The target is a SpoVG family protein from Clostridia.

Target sequence: MTQNTTFKGNKNNNQKRKLPYIKVRIDKLVDVDDCNTKAFANVTVGGAVAIHGIRVMNSRKGLFVAMPASNYVDENGETKFSEIAHPISKEVRDLLNSKVMEAYHQALDEQQSEDESENMSEDESESFTQSM

Starting minibinder: HETMFERLERMMERIRNSNPSKEEVEYLMDMVSSEMMMLQEALSAGEEELEGLSAEEMQDQYIELMMWHQEIRDRLLEIEEQQ

Folding the sequences together gives this model.
Amino acid sequence: MTQNTTFKGNKNNNQKRKLPYIKVRIDKLVDVDDCNTKAFANVTVGGAVAIHGIRVMNSRKGLFVAMPASNYVDENGETKFSEIAHPISKEVRDLLNSKVMEAYHQALDEQQSEDESENMSEDESESFTQSM
Amino acid sequence: HETMFERLERMMERIRNSNPSKEEVEYLMDMVSSEMMMLQEALSAGEEELEGLSAEEMQDQYIELMMWHQEIRDRLLEIEEQQ
């Protein structure tokens, strides 16, 4: 008799309602036409762990937040996609996505204001020095 | 007839509309992860076409598979929490 059928309170929603504090900084906005990556973000979780390599990406279904990933080789010698870090619940994923998207749009707004200030000067930008 | 992407799409619909076992969802995750790597390797090699897919189509499929991978992960976490 190892099962505890009186275990109904085991799934304590209070534990899941304690969402971590998430802080986001946009490291770089990607301003390249035809590039599906729109930004790189740095996320700090709970004031304790920093996660680099989070991306805001464009898809045919809209923008989404991609977690950093690395390949690994399984026991059959096949290489597989694997996330290095990921939310452990849908609720936390939604919070993370919301915070990253909020920071992304704020960074876009700040870039637009800066570009408008430079409107009377030059141009667009950087000189494309292709070093190749 | 059916491409691997189309097969995976059908399997995604099945897990969305049913109560799959953990093993079924893990199998789908494995297949998605493998397909992502095949596409990533072709794109990294600069291939402009693979099995009838243009590079743009390969990239679109890779991105969709990333979103499916996240969805499958969330489903696995739900199943594990229920166990």

All structures and binding effects described here were computed, and however believable they look, none was measured.

## Candidate 1: Met37Lys, Glu64Ser, Met66Ala, Asp74Lys

The starting design was the first reference. Its Met37 lay against the target's Asn71, Thr79, Lys80 and Phe81, and its Met66 against Met57, Phe64 and Phe81. Glu64 and Asp74 formed salt bridges with the target's Lys61 and Arg93, respectively.

With all four replaced, the candidate was far less likely to bind, by the model, and could not be placed reliably. Removing hydrophobic surface and complementary charge together probably explains this, though no single change can be blamed.

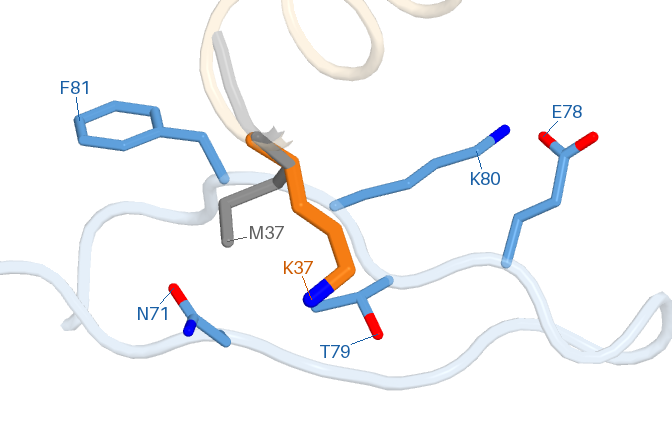
Met37Lys overlaid on the reference pose, with the old side chain gray, the new one orange, and target residues including Asn71, Lys80 and Phe81 blue. These views use one predicted model apiece and draw its polar contacts as dashes; the text follows the consensus of the predictions, so the two can differ.

## Candidate 2: Glu41Gln, Asp60Ala, His69Gly, Glu81Phe

The binder's Glu41 and Glu81 had no consistent partners. Asp60 paired with the target's Arg60, and His69 rested against the target's Phe81 and Glu83.

The combination was predicted to weaken binding greatly, and left no dependable pose. Alanine cannot form a salt bridge and glycine tends to destabilize helices, so either may have contributed.

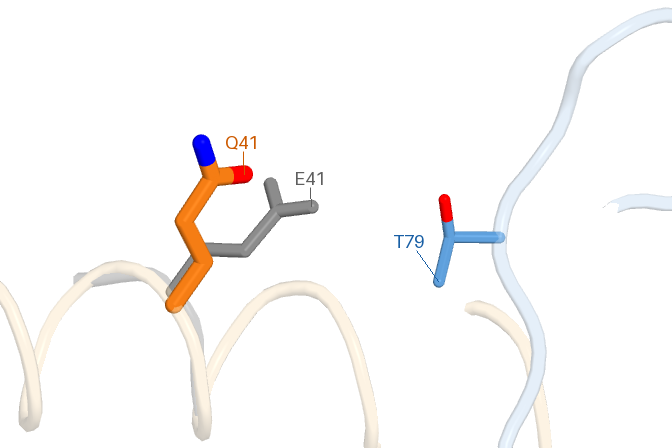
Glu41Gln overlaid on the reference pose, with the target's Thr79.

## Candidate 3: Asp60Tyr, Tyr62Ile, Gln70Thr, Leu77Phe

Besides Asp60, these changes replaced Tyr62, which grazed the target's Phe81; Gln70, which hydrogen-bonded to the target's Val65 backbone and touched Arg93; and Leu77, which met the target's Ile88.

Predicted binding weakened sharply. Phe77 gained contact with the target's His86 and Pro87, but Tyr60 met Arg60 without a salt bridge, Ile62 had no regular partner, and Thr70 touched Phe64 and Arg93 without bonding to Val65. Threonine may be too short to reach that backbone, although its share of the loss is unknown.

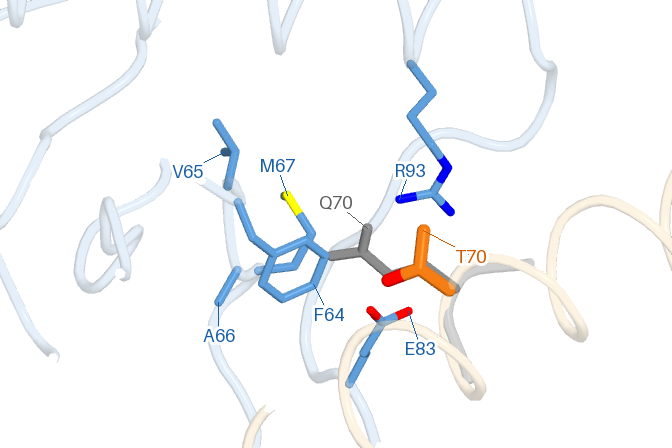
Gln70Thr with target residues including Phe64, Val65 and Arg93.

## Candidate 4: Ser34Thr

Ser34, on the binder's second helix, only brushed the target's Glu78 and Lys80.

Threonine left predicted binding about the same, so the reference stayed. Thr34 still skimmed Lys80, and an extra methyl group at this margin apparently mattered little. The binder's Asp60 also lost its salt bridge without an evident net cost.

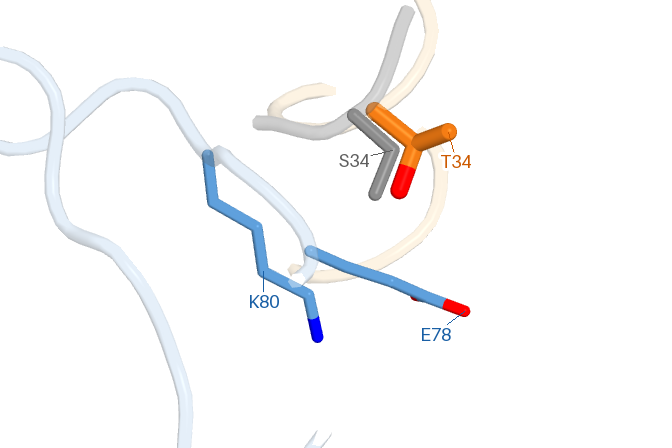
Ser34Thr with the target's Glu78 and Lys80.

## Candidate 5: Met67Phe

Met67, on the binder's third helix, sat against the target's Ser59 and Phe64.

By the model, the phenylalanine version was much less likely to bind. It touched Phe64 but not Ser59, while the binder's Gln70 gained a hydrogen bond to Arg93. These shifts hardly explain so large a drop, but a bulky, rigid ring may fit this spot poorly.

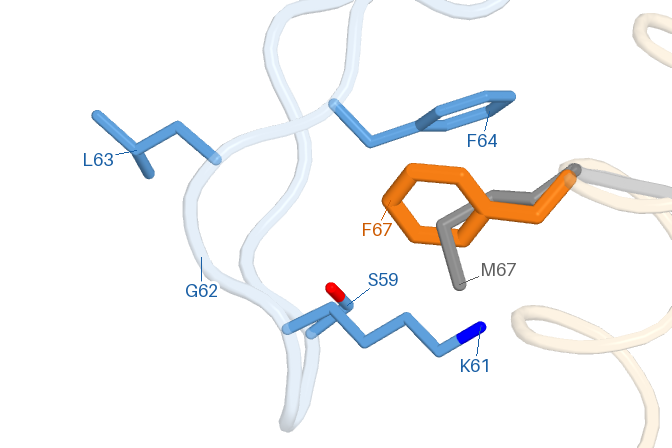
Met67Phe with target residues including Ser59, Lys61 and Phe64.

## Candidate 6: Glu64Lys

This change reversed the charge of the binder residue that formed a salt bridge with Lys61, in a target loop.

It was predicted to weaken binding severely, and the binder's placement became uncertain. An attraction had probably turned into a repulsion between lysines, in a loop that also carries the positive Arg60.

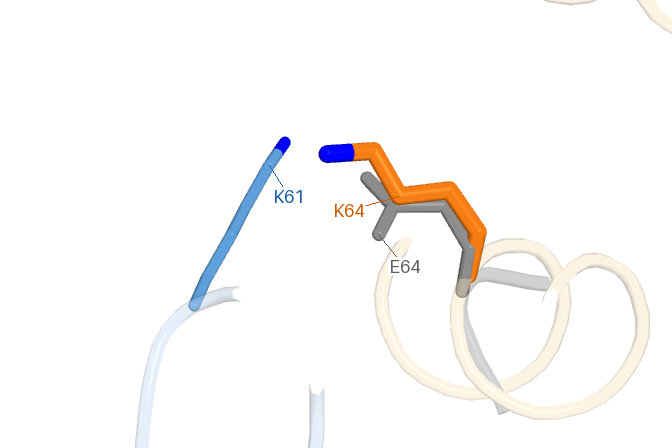
Glu64Lys overlaid on the reference pose, with the target's Lys61.

## Candidate 7: Tyr62Met

The binder's Tyr62 made only glancing contact with the target's Phe81.

Methionine there made the design less likely to bind, by the model. Met62 had no lasting target contact, and the binder's Met67 lost touch with Ser59. The tyrosine may help support the helices that form the binding face, but the contacts do not settle this.

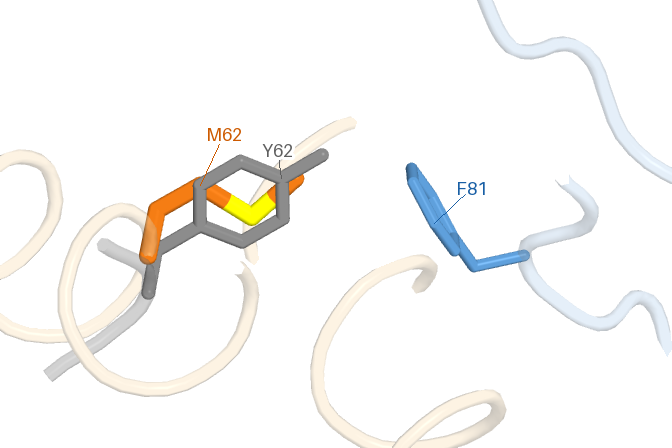
Tyr62Met with the target's Phe81.

## Candidate 8: Asp30Ser

Asp30, on the binder's second helix, formed a salt bridge with the target's Lys80.

Serine made little difference to predicted binding and was not kept. Ser30 hydrogen-bonded to the same lysine, suggesting that a small neutral polar group could stand in for the acid.

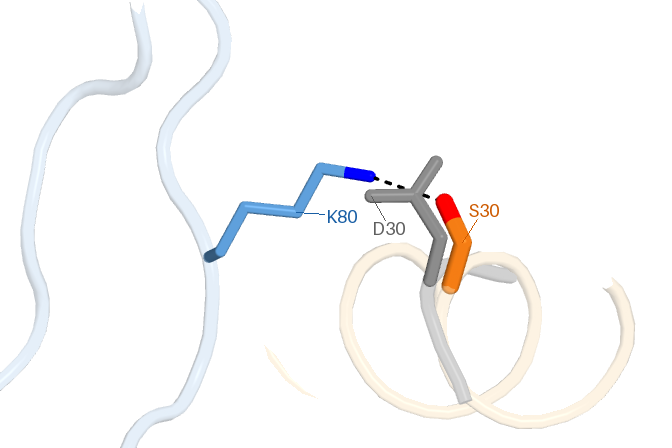
Asp30Ser with the target's Lys80.

## Candidate 9: Gln40Lys

The binder's Gln40 sat at the fringe of the interface, just reaching the target's Asn71.

The change was predicted to strengthen binding, and this candidate became the reference. Lys40 had no persistent target contact, but the binder's Ser34 now lay against Lys80 and hydrogen-bonded to it. The benefit may have been indirect, through a small shift in how the helix sat.

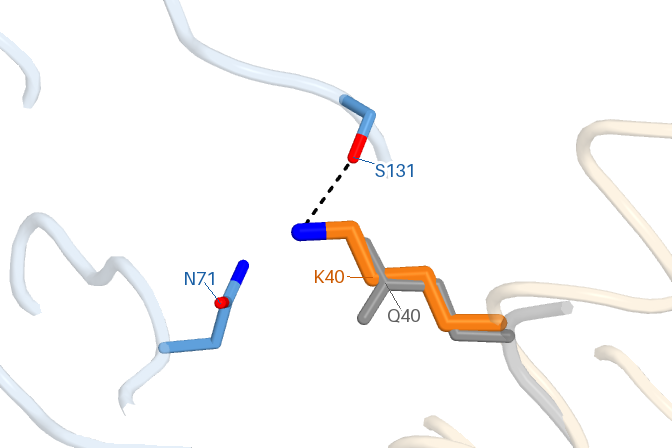
Gln40Lys with the target's Asn71 and Ser131.

## Candidate 10: Lys40Tyr, Gln59Val, Glu64Arg, Gln70Glu

In the new reference, Lys40 lacked a regular partner and Gln59 lightly touched the target's Asn36. Glu64 paired with the target's Lys61, and Gln70 bonded to its Val65 backbone.

This candidate was far less likely to bind, by the model, which found no trustworthy arrangement for it. Arg64 repeated the charge reversal of candidate 6, and Glu70 lacked glutamine's hydrogen-bond donor. Both are plausible causes, though neither was isolated here.

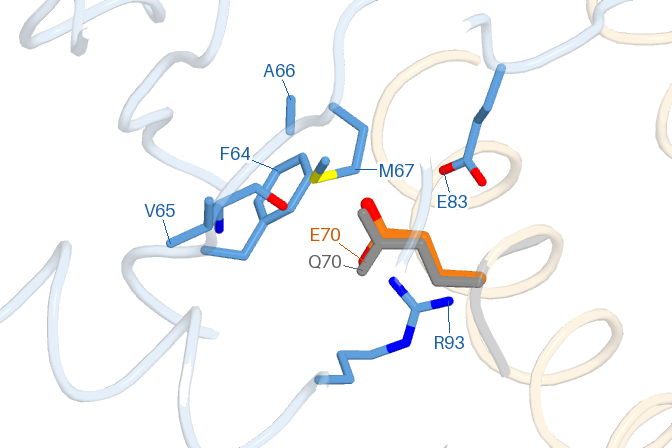
Gln70Glu overlaid on the reference pose, with target residues including Val65, Glu83 and Arg93.

## Candidate 11: Met37Ala

The binder's Met37 stretched across the target's Asn71, Thr79, Lys80 and Phe81, all in strands.

Trimming it to alanine weakened predicted binding substantially. Ala37 still met Thr79 and Lys80 but no longer reached Asn71 or Phe81. Methionine's long, flexible side chain probably covered a patch that a methyl group could not.

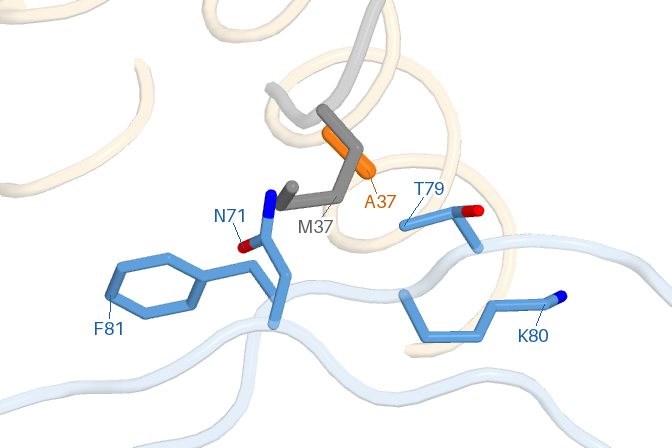
Met37Ala with the target's Asn71, Thr79, Lys80 and Phe81.

## Candidate 12: Leu77Tyr

Leu77, late in the binder's third helix, leaned on Ile88 in a target loop.

With tyrosine, the design was more likely to bind, by the model, and it took over as the reference. Tyr77 kept Ile88 and added His86, to which the binder's Arg73 now hydrogen-bonded, despite also lying near the positive Arg93. The ring likely helped by covering more of the loop. Phenylalanine had reached His86 too in candidate 3, where the accompanying changes could have masked any benefit.

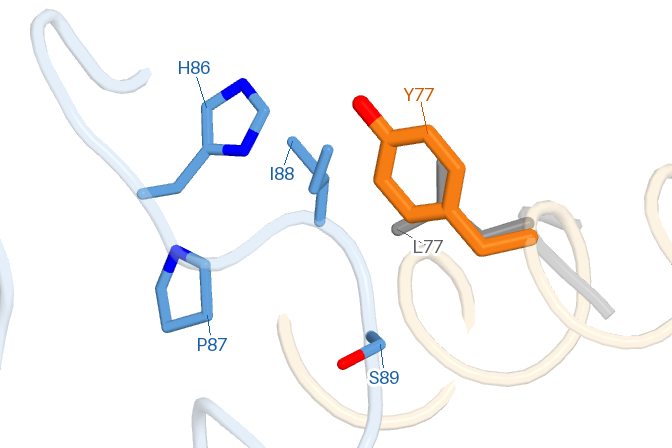
Leu77Tyr with the target's His86, Pro87, Ile88 and Ser89.

## Candidate 13: Asp74Glu

The binder's Asp74 sat against Lys90 and Arg93 on a target helix, forming a salt bridge with the arginine.

Though conservative, the change was predicted to weaken binding greatly. Glu74 kept those interactions and added Ser89. Farther away, the binder's Ser33 traded its backbone-to-backbone hydrogen bond with Phe81 for a side-chain one, and Ser34 no longer rested on Lys80. The longer acid may have nudged the whole binder out of position.

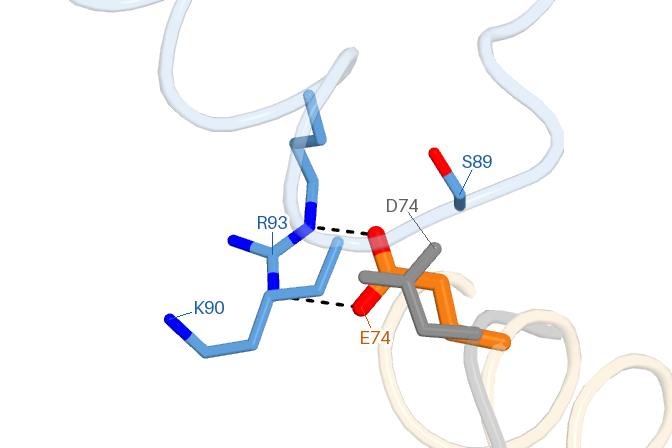
Asp74Glu with the target's Ser89, Lys90 and Arg93.

## Candidate 14: Arg73Thr

The binder's Arg73 formed a salt bridge with the target's Glu83 and a hydrogen bond with His86, while sitting near the like-charged Arg93.

The threonine candidate was about as likely to bind, by the model, and the reference was retained. Thr73 only brushed His86, Pro87 and Arg93. Relief from repulsion may have offset the lost bonds.

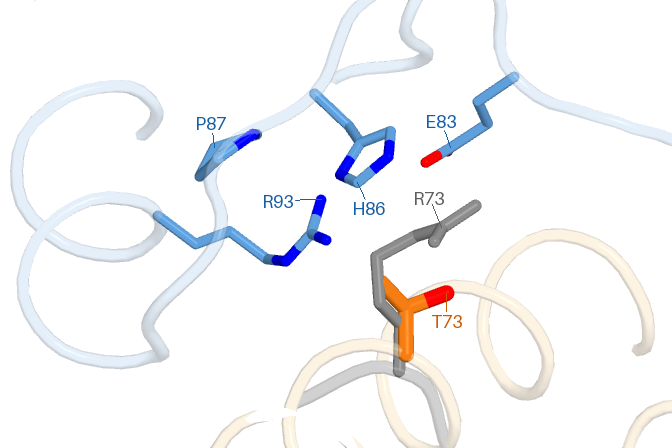
Arg73Thr with the target's Glu83, His86, Pro87 and Arg93.

## Candidate 15: Asp30Ser, Ser34Thr, Ile63Leu, Met67Ile

The binder's Asp30 and Ser34 both met the target's Lys80, with Asp30 also close to the target's own Asp74. Ile63 nestled among the target's Asn36, Met57, Ser59 and Phe64, and Met67 touched the last two.

Together, the changes were predicted to strengthen binding, and all four entered the reference. Ser30 and Thr34 hydrogen-bonded to Lys80, and the close approach of the aspartates was gone. Leu63 kept the same neighbors, Ile67 touched only Phe64, and the binder's Gln59 gained a hydrogen bond to Asn36.

Ser30 and Thr34 had each been neutral on the starting design, so the gain could reflect their pairing, the new background or a better hydrophobic fit. Since Ile67 also gave up Ser59, that lost contact alone probably did not explain candidate 5.

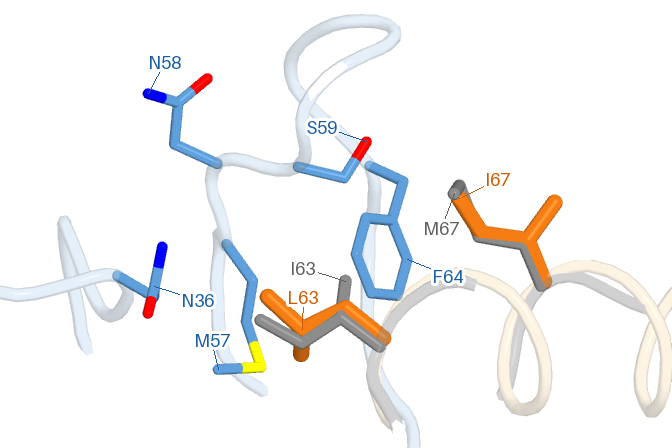
Ile63Leu and Met67Ile with target residues including Asn36, Met57, Ser59 and Phe64.

## Candidate 16: Thr34Tyr, His69Val, Arg73Asn, Tyr77Val

Thr34 bonded to the target's Lys80. On the binder's third helix, His69 touched the target's Phe81 and Glu83, Arg73 engaged Glu83 and His86, and Tyr77 covered His86 and Ile88.

Binding became much less likely, by the model. Val69 kept its neighbors and Asn73 hydrogen-bonded to Glu83, but Tyr34 found no stable partner and Val77 reached only Ile88. The binder's Ser33 also lost its backbone bond to Phe81. The grip seems to have loosened at both ends, with no one change identifiable as the cause.

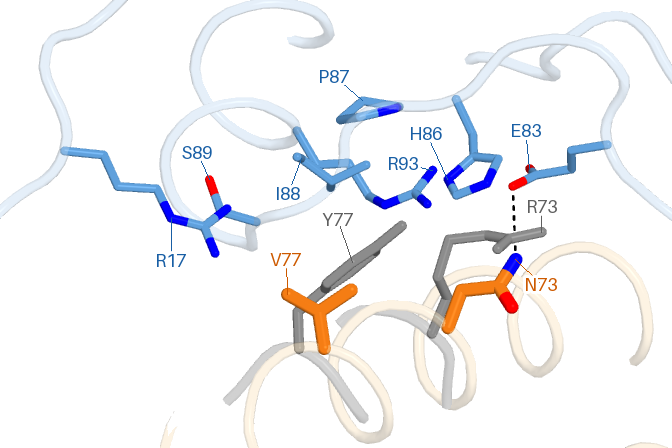
Arg73Asn and Tyr77Val with target residues including Glu83, His86 and Ile88.

## Candidate 17: Asp74Tyr

This change put a neutral aromatic side chain in place of the binder's aspartate facing the target's Lys90 and Arg93.

Predicted binding was far weaker. Tyr74 touched Ser89 and Arg93, but the salt bridge and the Lys90 contact vanished, and the binder's His69 and Gln70 lost contact with Glu83 and Arg93, respectively. Taken with the glutamate result, this suggests that the site favors both a negative charge and a short side chain.

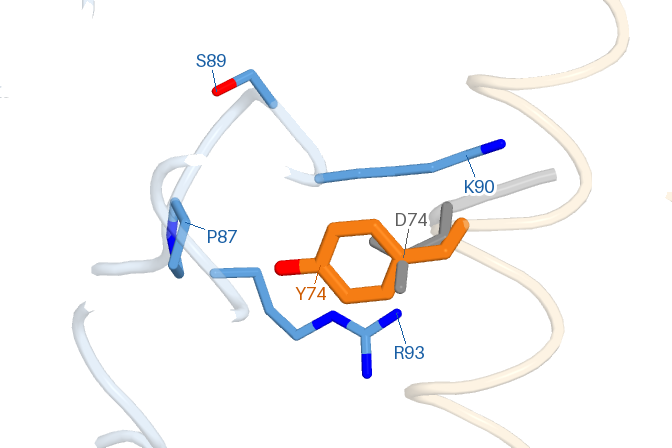
Asp74Tyr with the target's Pro87, Ser89, Lys90 and Arg93.

## Candidate 18: Ser30Thr, Thr34Asn, Met37Asn, Leu63Ala

The binder's Ser30 and Thr34 hydrogen-bonded to the target's Lys80. Met37 spanned the patch from the target's Asn71 to Phe81, and Leu63 filled the one around Met57 and Phe64.

The set was predicted to weaken binding. Thr30 and Asn34 made no consistent contacts, and Ala63 retained only Phe64. Asn37 still met Thr79 and Lys80 and bonded to the Phe81 backbone, while the binder's Ser33 lost its bond there. The new bond probably could not make up for reduced hydrophobic coverage and the lost bonds to Lys80.

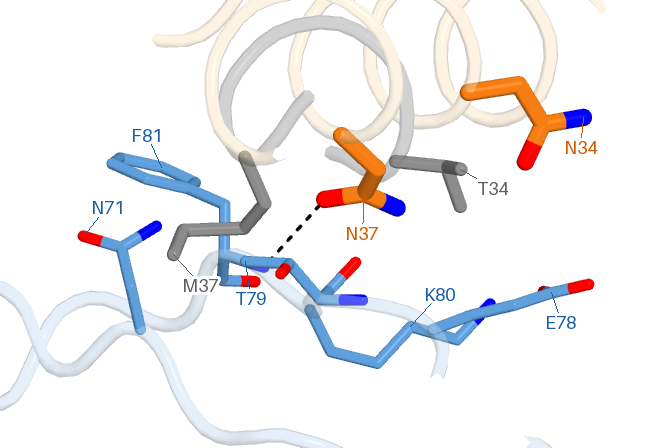
Met37Asn and Thr34Asn with target residues including Thr79, Lys80 and Phe81.

## The final design

Candidate 15 was the best overall, carrying Asp30Ser, Ser34Thr, Gln40Lys, Ile63Leu, Met67Ile and Leu77Tyr. By the model, it was far more likely to bind than the starting design, and its interface was predicted with confidence.

Final sequence: HETMFERLERMMERIRNSNPSKEEVEYLMSMVSTEMMMLKEALSAGEEELEGLSAEEMQDQYLELMIWHQEIRDRLYEIEEQQ

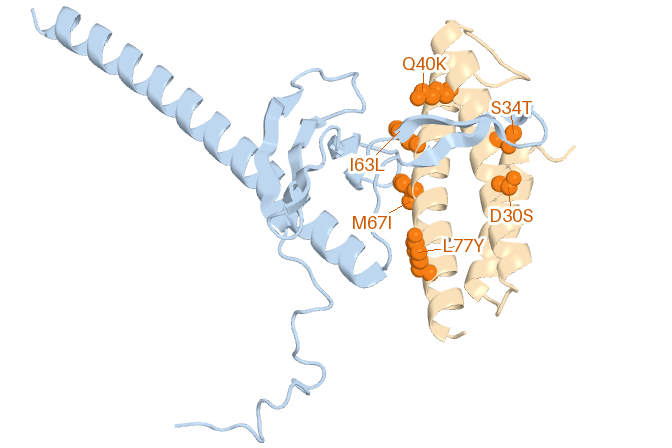
The final complex, with the target pale blue, the binder pale orange, and side chains that differ from the start as orange spheres.

## What the predictions favor

On the binder's second helix, the predictions favor a long hydrophobic side chain at Met37, reaching the target's Asn71 and Phe81. Beside it, the best design kept Ser33's backbone bond to Phe81 and used small hydroxyl side chains at 30 and 34 to meet Lys80. Lysine at 40 seemed to help indirectly.

On the third helix, they favor aliphatic side chains at 63, 66 and 67 around the target's Phe64, and tyrosine at 77 over His86 and Ile88. The basic target surface calls for acids, especially Glu64 opposite Lys61 and the short Asp74 opposite Lys90 and Arg93. Asp60, His69 and Gln70 were changed only in groups, so the case for keeping them is less certain, while position 73 tolerated threonine.

The predictions argue against a positive charge at 64, alanine at 37, phenylalanine at 67, a longer side chain at 74, and methionine in place of Tyr62.